# A two-helix minibinder on dTDP-glucose 4,6-dehydratase, position by position

The target is dTDP-glucose 4,6-dehydratase, an enzyme of deoxysugar biosynthesis, and the binder is a 66-residue minibinder. The structures and the binding verdicts below all come from computation; nobody has measured any of them.

Target sequence: MRLLVTGGAGFIGSHFIDYELANDQNVEIVNLDALTYAGNTVNNALAAGNARYHFVHGSINNRELVDWLLKEFEIDHIVNFAAESHVDRSLKDPELFTKTNVLGTQVLLDAAYQANIQKFIQISTDEVYGTMPPGQSAKEDDPLHPSSPYAASKASADLLALAMVHTFGMPICITRSTNNFGPRQHHEKLLPMLIQNALRNRPLMLYGQGTDIRDWLYVKDNCAAIDLVLRHGQLGQIFNIGAHQEKSNNEVTALVQSELGFSDQLIHHVTERPGHDLRYSLDTTRIENQLYWKRQTNFENGLKETIAWYRKHQR

Starting design: MKRKLRRRILKLYTKFIQKFANIFRDFVDDGDDDGDDGDDFDYDDFDEFVETLDKEFMRFLRRLER

Here is the predicted structure of the unmutated complex.
């Protein structure tokens, strides 16, 4: 398998590259990443020593580069992690989400179609479904209700991918994962902030009342799910990926406190973020029944591994 | 042109861009906090410049294929 991974210097993408190189001795990987904010080639340090791994700097919006890579490396499979998710930068450049997440995805889809790619995986998010009422979980066929510019741009990319399936019969699957956590996650996210600030005895800033609920999925479990979809997913299908580990931000903070022993006095509530959703939850019946995927990492063990990683990489 | 040569040149260019980006980010982060009105070069200018370099490098690689 000759695999193009876009956004492979990011959090999830870098773990996926490591997963594939470790579990398939025949895979050759090209990592295309623009390194614009969350991408960091330090994340790829393990892969960089492997002769089957190649890094290329560039944007998925550069059609000429994409076409050249597909031909030069004889790419037959694509996994698209490339996305812009940085809120502060998007406020300064309102078109940033659209340019990367929508236009960039369309460029990559068109290039993949012209190159007769055997499989294309679009990486999406549970945020496209919007807030779920208590006791309910979104199914892959449910309507999309994105409430933020980021979520809307990801939903648009999903629809563009599905349009390529319906119009051209393209071999595309979409994965929609719940909230990933683990080593290499960007420091602006809740869990990295809690761990790093707690280790430095610095204030822990929680948005609002800390009652928002996310389903916490260990990043390596998500990589295993994406690998199953890449190799065995039925073409044109959407697969929800979730851990069924729903916790409020307050509950996550309490679990981090239990592991690290910091004082309640470090916890500070600040003004709520605009456009936030109260609860995300996914029904995972499709991936469990069709691909026999199951979550392997409970939150507590994933948290211990994540803390150990931050202790080793503290700076 | 041989694929081996193209891949060696690509690898060298990729390392150059990584080092250039790291140096520039360190330099700009130190300067932009001052709010200098005469500062004509920021992150958006850098990203656009690197995109231009990537495009010109790709055109060069294509000429080597001919």
């Amino acid at each position: 398998m000759r695999l193009l991974v876009t956004g492979g210097a990011g959090f999830i993408g870098s773990h996926f590259i490591d997963y594939e190189l470790a579990n398939d001795q025949n895979v050759e990987i090209v990592n295309l990443d623009a390194l614009t904010y969350a991408g960091n080639t330090v994340n790829n340090a393990l892969a960089a020593g492997n002769a089957r791994y190649h890094f290329v700097h560039g944007s998925i919006n550069n059609r000429e580069l994409v076409d050249w890579l597909l031909k030069e490396f004889e790419i037959d499979h694509i996994v698209n992690f490339a996305a812009e998710s940085h809120v502060d930068r998007s406020l300064k450049d309102p078109e940033l989400f659209t340019k990367t997440n929508v236009l960039g995805t369309q460029v990559l889809l068109d290039a993949a179609y012209q190159a007769n790619i055997q499989k294309f995986i679009q990486i999406s998010t549970d945020e496209v479904y919007g807030t779920m009422p208590p006791g309910q979980s979104a199914k892959e066929d449910d309507p999309l209700h994105p409430s933020s510019p980021y979520a809307a741009s990801k939903a648009s990319a999903d629809l563009l991918a599905l349009a390529m399936v319906h119009t051209f019969g393209m071999p595309i699957c979409i994965t929609r994962s719940t909230n990933n956590f683990g080593p290499r996650q960007h420091h602006e996210k809740l869990l990295p902030m809690l761990i790093q600030n707690a280790l430095r005895n610095r204030p822990l800033m929680l948005y609002g009342q800390g009652t928002d609920i996310r389903d916490w999925l260990y990043v390596k479990d998500n990589c295993a799910a994406i690998d199953l979809v890449l190799r065995h997913g039925q073409l044109g299908q959407i697969f929800n990926i979730g851990a069924h580990q729903e916790k409020s931000n307050n509950e996550v903070t309490a679990l981090v406190q239990s592991e690290l022993g910091f004082s309640d006095q470090l916890i500070h509530h600040v003004t709520e973020r605009p456009g936030h959703d109260l609860r995300y939850s996914l029904d995972t019946t499709r991936i469990e029944n069709q691909l026999y995927w199951k979550r392997q990492t409970n939150f507590e063990n994933g948290l211990k591994e994540t803390i150990a990683w931050y202790r080793k990489h503290q700076r | 042109m041989k694929r081996k040569l193209r891949r060696r040149i690509l690898k060298l260019y990729t390392k150059f861009i990584q080092k250039f980006a790291n140096i520039f980010r360190d330099f700009v982060d130190d300067g932009d906090d001052d709010g200098d009105d005469g500062d004509d070069f920021d992150y958006d200018d850098f990203d656009e410049f690197v995109e231009t370099l990537d495009k010109e490098f790709m055109r060069f690689l294509r000429r080597l294929e001919r």

## How the starting design sits

Two binder helices lie across the site. On helix 1, Arg3, Arg6 and Arg7 face the target's acidic Glu72 and Glu74, Leu10 sits among Val56, Trp68 and Phe73, and Ile17 rests against His57. On helix 2, Asp44 and Asp47 pair with the target's Arg89, while Met58, Leu61, Arg62 and Glu65 cover Glu64, Leu65 and Trp68. This design is the first parent, the version each trial is compared with.

## Glu72, Phe73 and Trp68

Trial 1 combines R7H and Q18L. In the parent, Arg7 forms a salt bridge and a backbone hydrogen bond with Glu72 and lies on Phe73; Gln18 touches Thr41 and Phe55. The R7H and Q18L pair is predicted to be neutral with respect to affinity for the target. His7 still hydrogen-bonds to Glu72 and touches Phe73, and Leu18 keeps both of Gln18's neighbors, which probably explains the small effect. The parent stays unchanged.

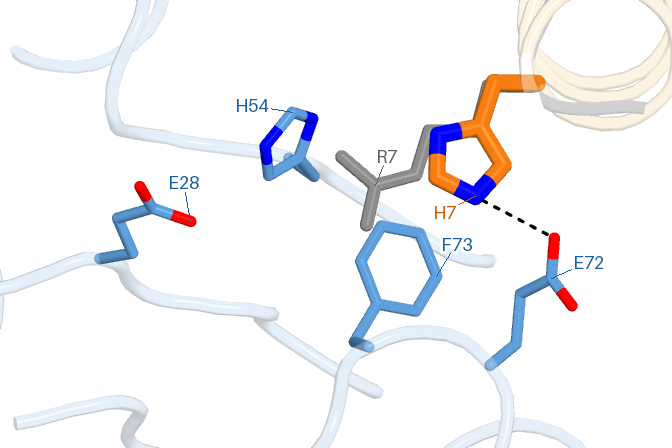
Close-up of R7H, with the old side chain in gray, the new one in orange and target residues Glu28, His54, Glu72 and Phe73 in blue. Throughout, dashed lines are the polar contacts of just the one model drawn; only those that persist from model to model count as bonds in the text.

Trial 2 is E65D. Glu65 hydrogen-bonds to the target's Trp68 but also sits near Glu72, which carries the same charge. If E65D were made, binding of this binder to the target would probably be untouched. Asp65 keeps the Trp68 hydrogen bond, and the acid itself is preserved, so little chemistry changes. E65D is not carried forward.

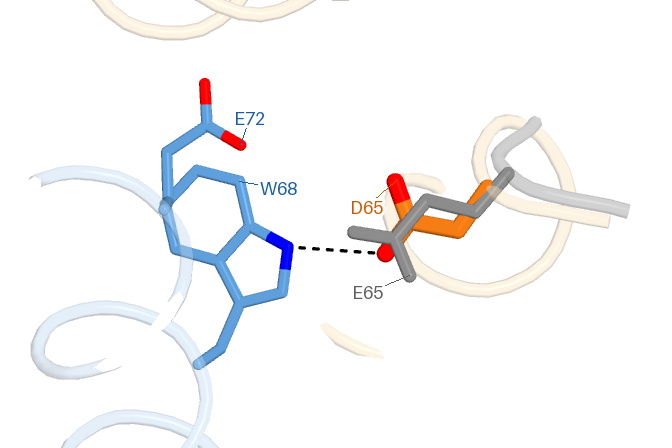
Close-up of E65D, with target residues Trp68 and Glu72.

## His57 and Glu74

Trial 3 is I17N, at the residue resting on the target's His57. What is modeled in this case is a polar side chain replacing a greasy one, and it appears to impair binding to the target. The model finds no reliable placement for Asn17, so its contacts are unknown; lost hydrophobic contact is a likely reason. The parent keeps Ile17.

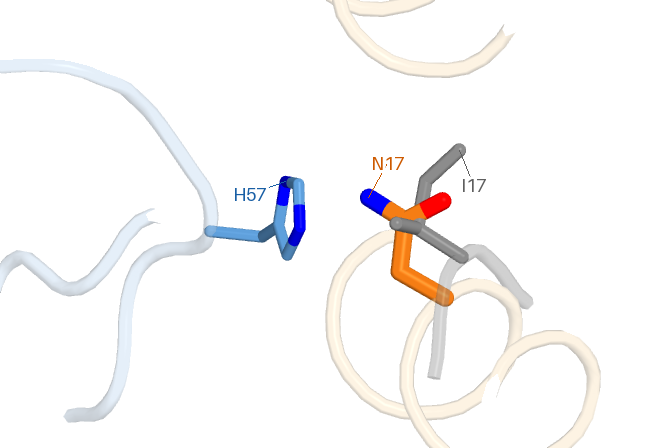
Close-up of I17N, with target residue His57.

Trial 4 is R3D. Arg3 forms a salt bridge with the target's Glu74. Per the model, R3D probably lowers affinity for the target. Asp3 has no dependable position, but an acid facing Glu74 and Glu72 would be expected to repel rather than attract. Arg3 stays.

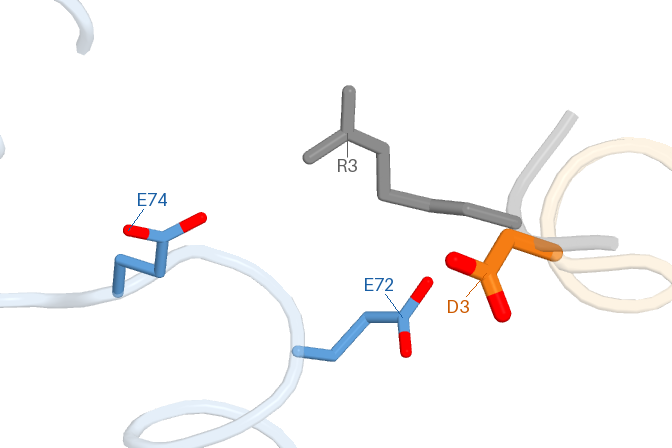
Close-up of R3D, with target residues Glu72 and Glu74.

## From Thr41 and Phe55 back to Glu72

Trial 5 pairs Q18K with R62I. Gln18 touches Thr41 and Phe55, while Arg62 bonds to Glu64 through both a salt bridge and a backbone hydrogen bond. Together the two substitutions are predicted to be neutral with respect to affinity for the target. Lys18 keeps Gln18's contacts, Ile62 only grazes Glu64 and Trp68, and the binder's Val50 now reaches His57. The contacts don't show why losing the Arg62 salt bridge costs so little. Neither mutation is kept.

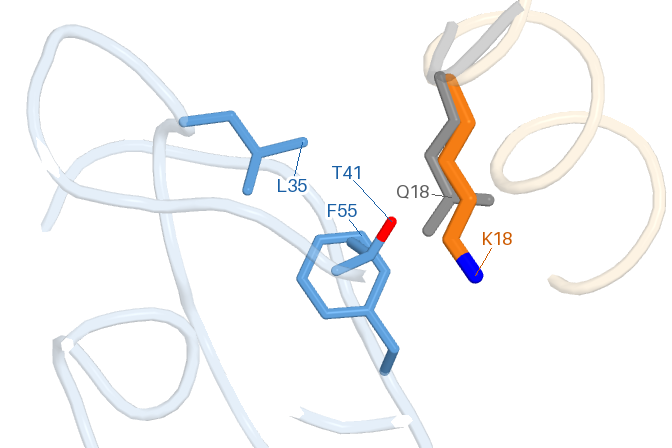
Close-up of Q18K, with target residues Leu35, Thr41 and Phe55.

Trial 6 pairs R7L with Q18Y, so Arg7's bonds to Glu72 and Gln18's contacts with Thr41 and Phe55 are both at stake. If R7L and Q18Y were made, binding of this binder to the target would probably be compromised. Neither new side chain settles into a trustworthy position. Leu7 cannot pair with Glu72's charge, a plausible cause, but this trial alone can't separate the two mutations. The parent is unchanged.

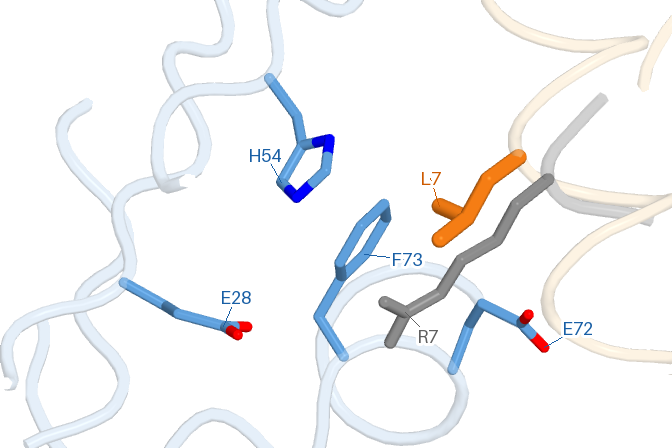
Close-up of R7L, with target residues Glu28, His54, Glu72 and Phe73.

Trial 7 is R7V alone, again replacing the partner of Glu72 and Phe73. What is modeled in this case is an uncharged, shorter side chain, and it appears to impair binding to the target. Val7's position is uncertain; the missing positive charge probably matters. Arg7 stays.

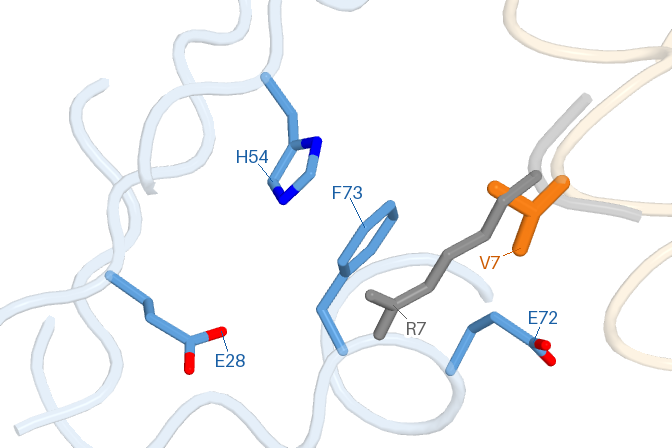
Close-up of R7V, with target residues Glu28, His54, Glu72 and Phe73.

Trial 8 is Q18N alone, at the position touching Thr41 and Phe55. Per the model, Q18N probably does not alter affinity for the target. Asn18 holds both contacts, as might be expected from so similar a side chain. Elsewhere, Arg25 gains a hydrogen bond to the backbone of Gly39 and Val50 meets His57, without a visible benefit. Gln18 remains in the parent.

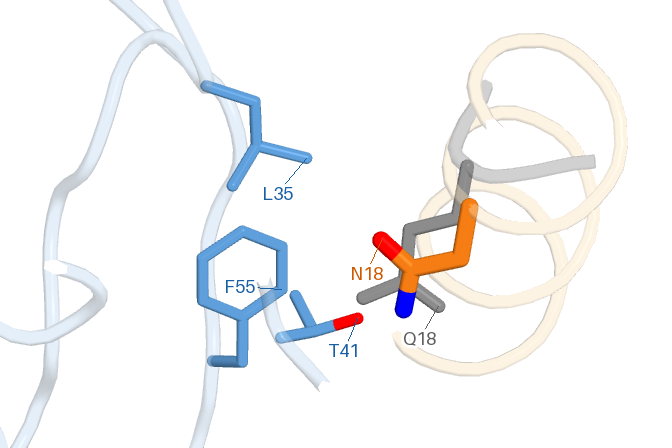
Close-up of Q18N, with target residues Leu35, Thr41 and Phe55.

Trial 9 is I17H, returning to the side chain against His57. The I17H substitution is predicted to reduce affinity for the target. His17 has no clear placement, and, as with I17N, a more polar group probably replaces hydrophobic contact poorly. Ile17 stays.

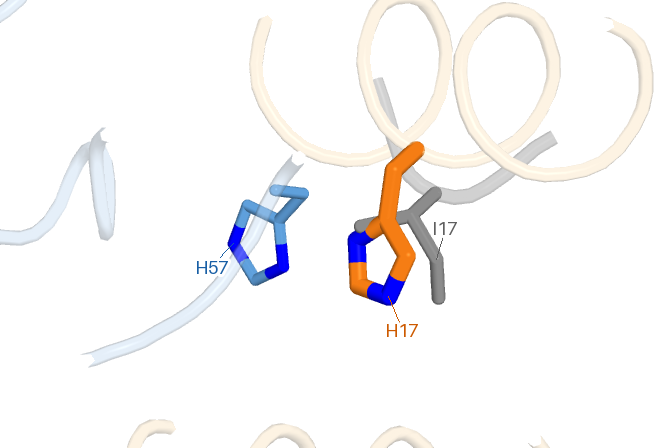
Close-up of I17H, with target residue His57.

Trial 10 is R7E, which reverses the charge on the residue paired with Glu72. If R7E were made, binding of this binder to the target would probably be compromised. No settled position emerges for Glu7, but repulsion from the target's Glu72 is a reasonable inference. The parent is still the starting design.

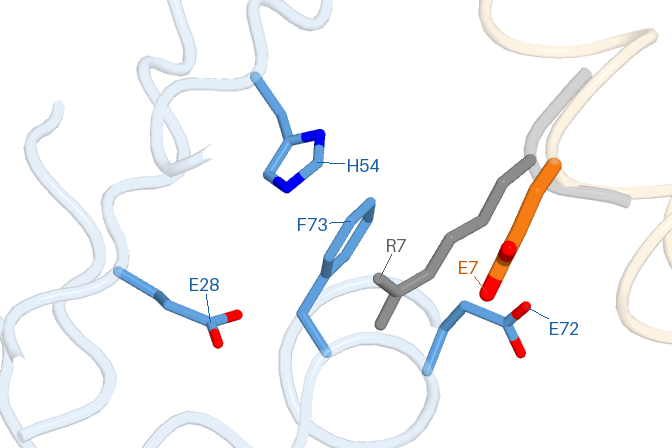
Close-up of R7E, with target residues Glu28, His54, Glu72 and Phe73.

## Arg89 and the loop from Leu35 to Asn40

Trial 11 is D47H. Asp47 forms a salt bridge with the target's Arg89. What is modeled in this case is the loss of that charge pair, and it appears to enhance binding to the target. His47 lies against Thr36, Arg25 bonds to Gly39's backbone and touches Asn40, and Val50 meets His57. The Arg25 bond and the Val50 contact also appear in trials that bring no gain, so they don't explain the result by themselves; the new Thr36 contact may help. D47H is carried forward into a new parent.

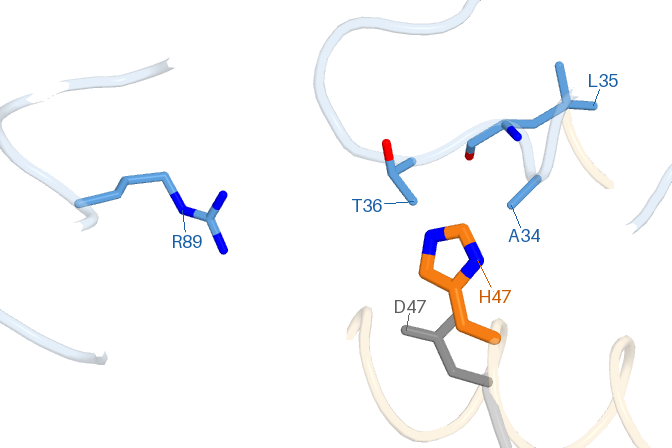
Close-up of D47H, with target residues Ala34, Leu35, Thr36 and Arg89.

Trial 12 adds I17K and A21T to that parent. Ile17 rests on His57, and Ala21 just reaches Leu35. Per the model, I17K and A21T together probably lower affinity for the target. Neither side chain can be placed with confidence. Charged Lys17 is a likely contributor, given the other polar replacements there, but A21T's share is unknown. Both are dropped.

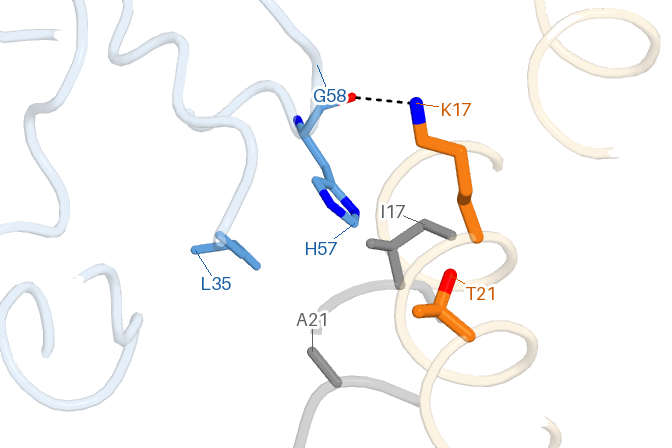
Close-up of I17K and A21T, with target residues Leu35, His57 and Gly58.

Trial 13 pairs R25E with L61M. Arg25 bonds to Gly39's backbone and touches Asn40; Leu61 covers Trp68. The combination is predicted to be neutral with respect to affinity for the target. Glu25 makes only faint contact with Gly39 and Asn40, while Met61, also hydrophobic, still covers Trp68. Any opposing effects would be hidden here. The parent remains the D47H design.

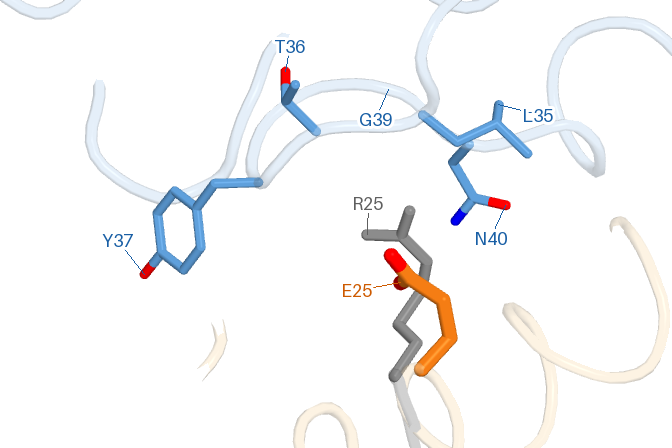
Close-up of R25E, with target residues Leu35, Thr36, Tyr37, Gly39 and Asn40.

## Leu65, Trp68 and Leu35

Trial 14 is M58A. Met58 lies against the target's Leu65 and Trp68. If M58A were made, binding of this binder to the target would probably be improved. Ala58 touches Glu64 and Leu65, and the binder's Glu65 gains a salt bridge with Lys71, although Arg7 loses one with Glu28 and His47 leaves Thr36. Perhaps the smaller side chain allows a better fit. M58A joins D47H in the parent.

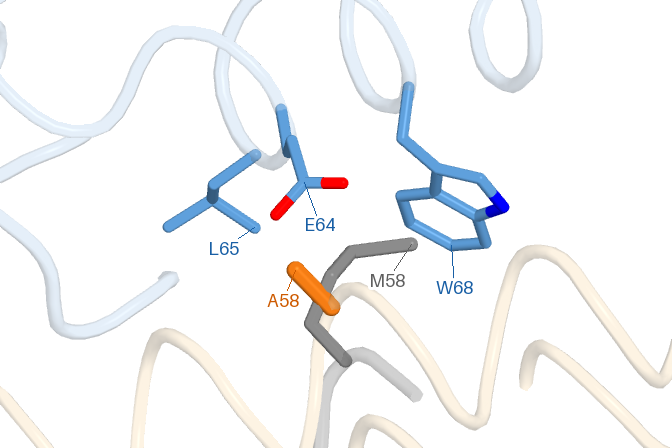
Close-up of M58A, with target residues Glu64, Leu65 and Trp68.

Trial 15 pairs F20L with A21I. Phe20 has no steady target contact, and Ala21 only brushes Leu35. What is modeled in this case is the double change, and it appears to enhance binding to the target. Ile21 now covers Leu35 and His57, while Leu20 still has no steady contact and Thr14 loses a hydrogen bond to Phe55's backbone. Added hydrophobic contact at 21 is the likelier reason, but F20L is not tested separately. Both are carried forward.

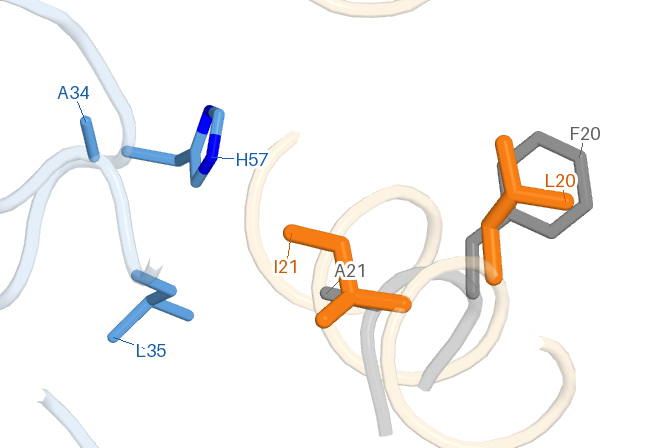
Close-up of A21I and F20L, with target residues Ala34, Leu35 and His57.

This last parent is the best design overall, carrying D47H, M58A, F20L and A21I. It is predicted to bind far better than the starting design, with a confidently modeled interface.

Final design: MKRKLRRRILKLYTKFIQKLINIFRDFVDDGDDDGDDGDDFDYDDFHEFVETLDKEFARFLRRLER

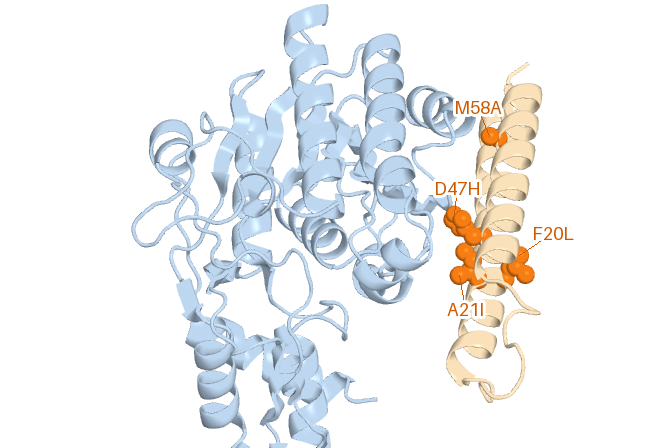
The whole final complex, with the target in pale blue, the binder in pale orange and the side chains that differ from the start as orange spheres.

## What this target wants from a binder

The predictions favor positive charge facing Glu72 and Glu74. Keep Arg at 3 and 7, and avoid acids at both; Val also fails at 7, while His is tolerated there alongside Q18L. Position 17 favors hydrophobic Ile against His57: Asn and His each hurt, as does Lys alongside A21T. Next to it, Ile21 looks useful over Leu35 and His57, with F20L's share unresolved.

On helix 2, the predictions favor His over Asp at 47, despite the lost Arg89 salt bridge, and small Ala over Met at 58. Glu65 can serve both Trp68 and Lys71, and Leu61 gives Trp68 a hydrophobic neighbor.

Position 18 is forgiving: Asn is neutral alone, and Leu and Lys are neutral in pairs, while Tyr is tested only beside the harmful-looking R7L. Arg25 and Arg62 also seem replaceable, though only paired mutations test them.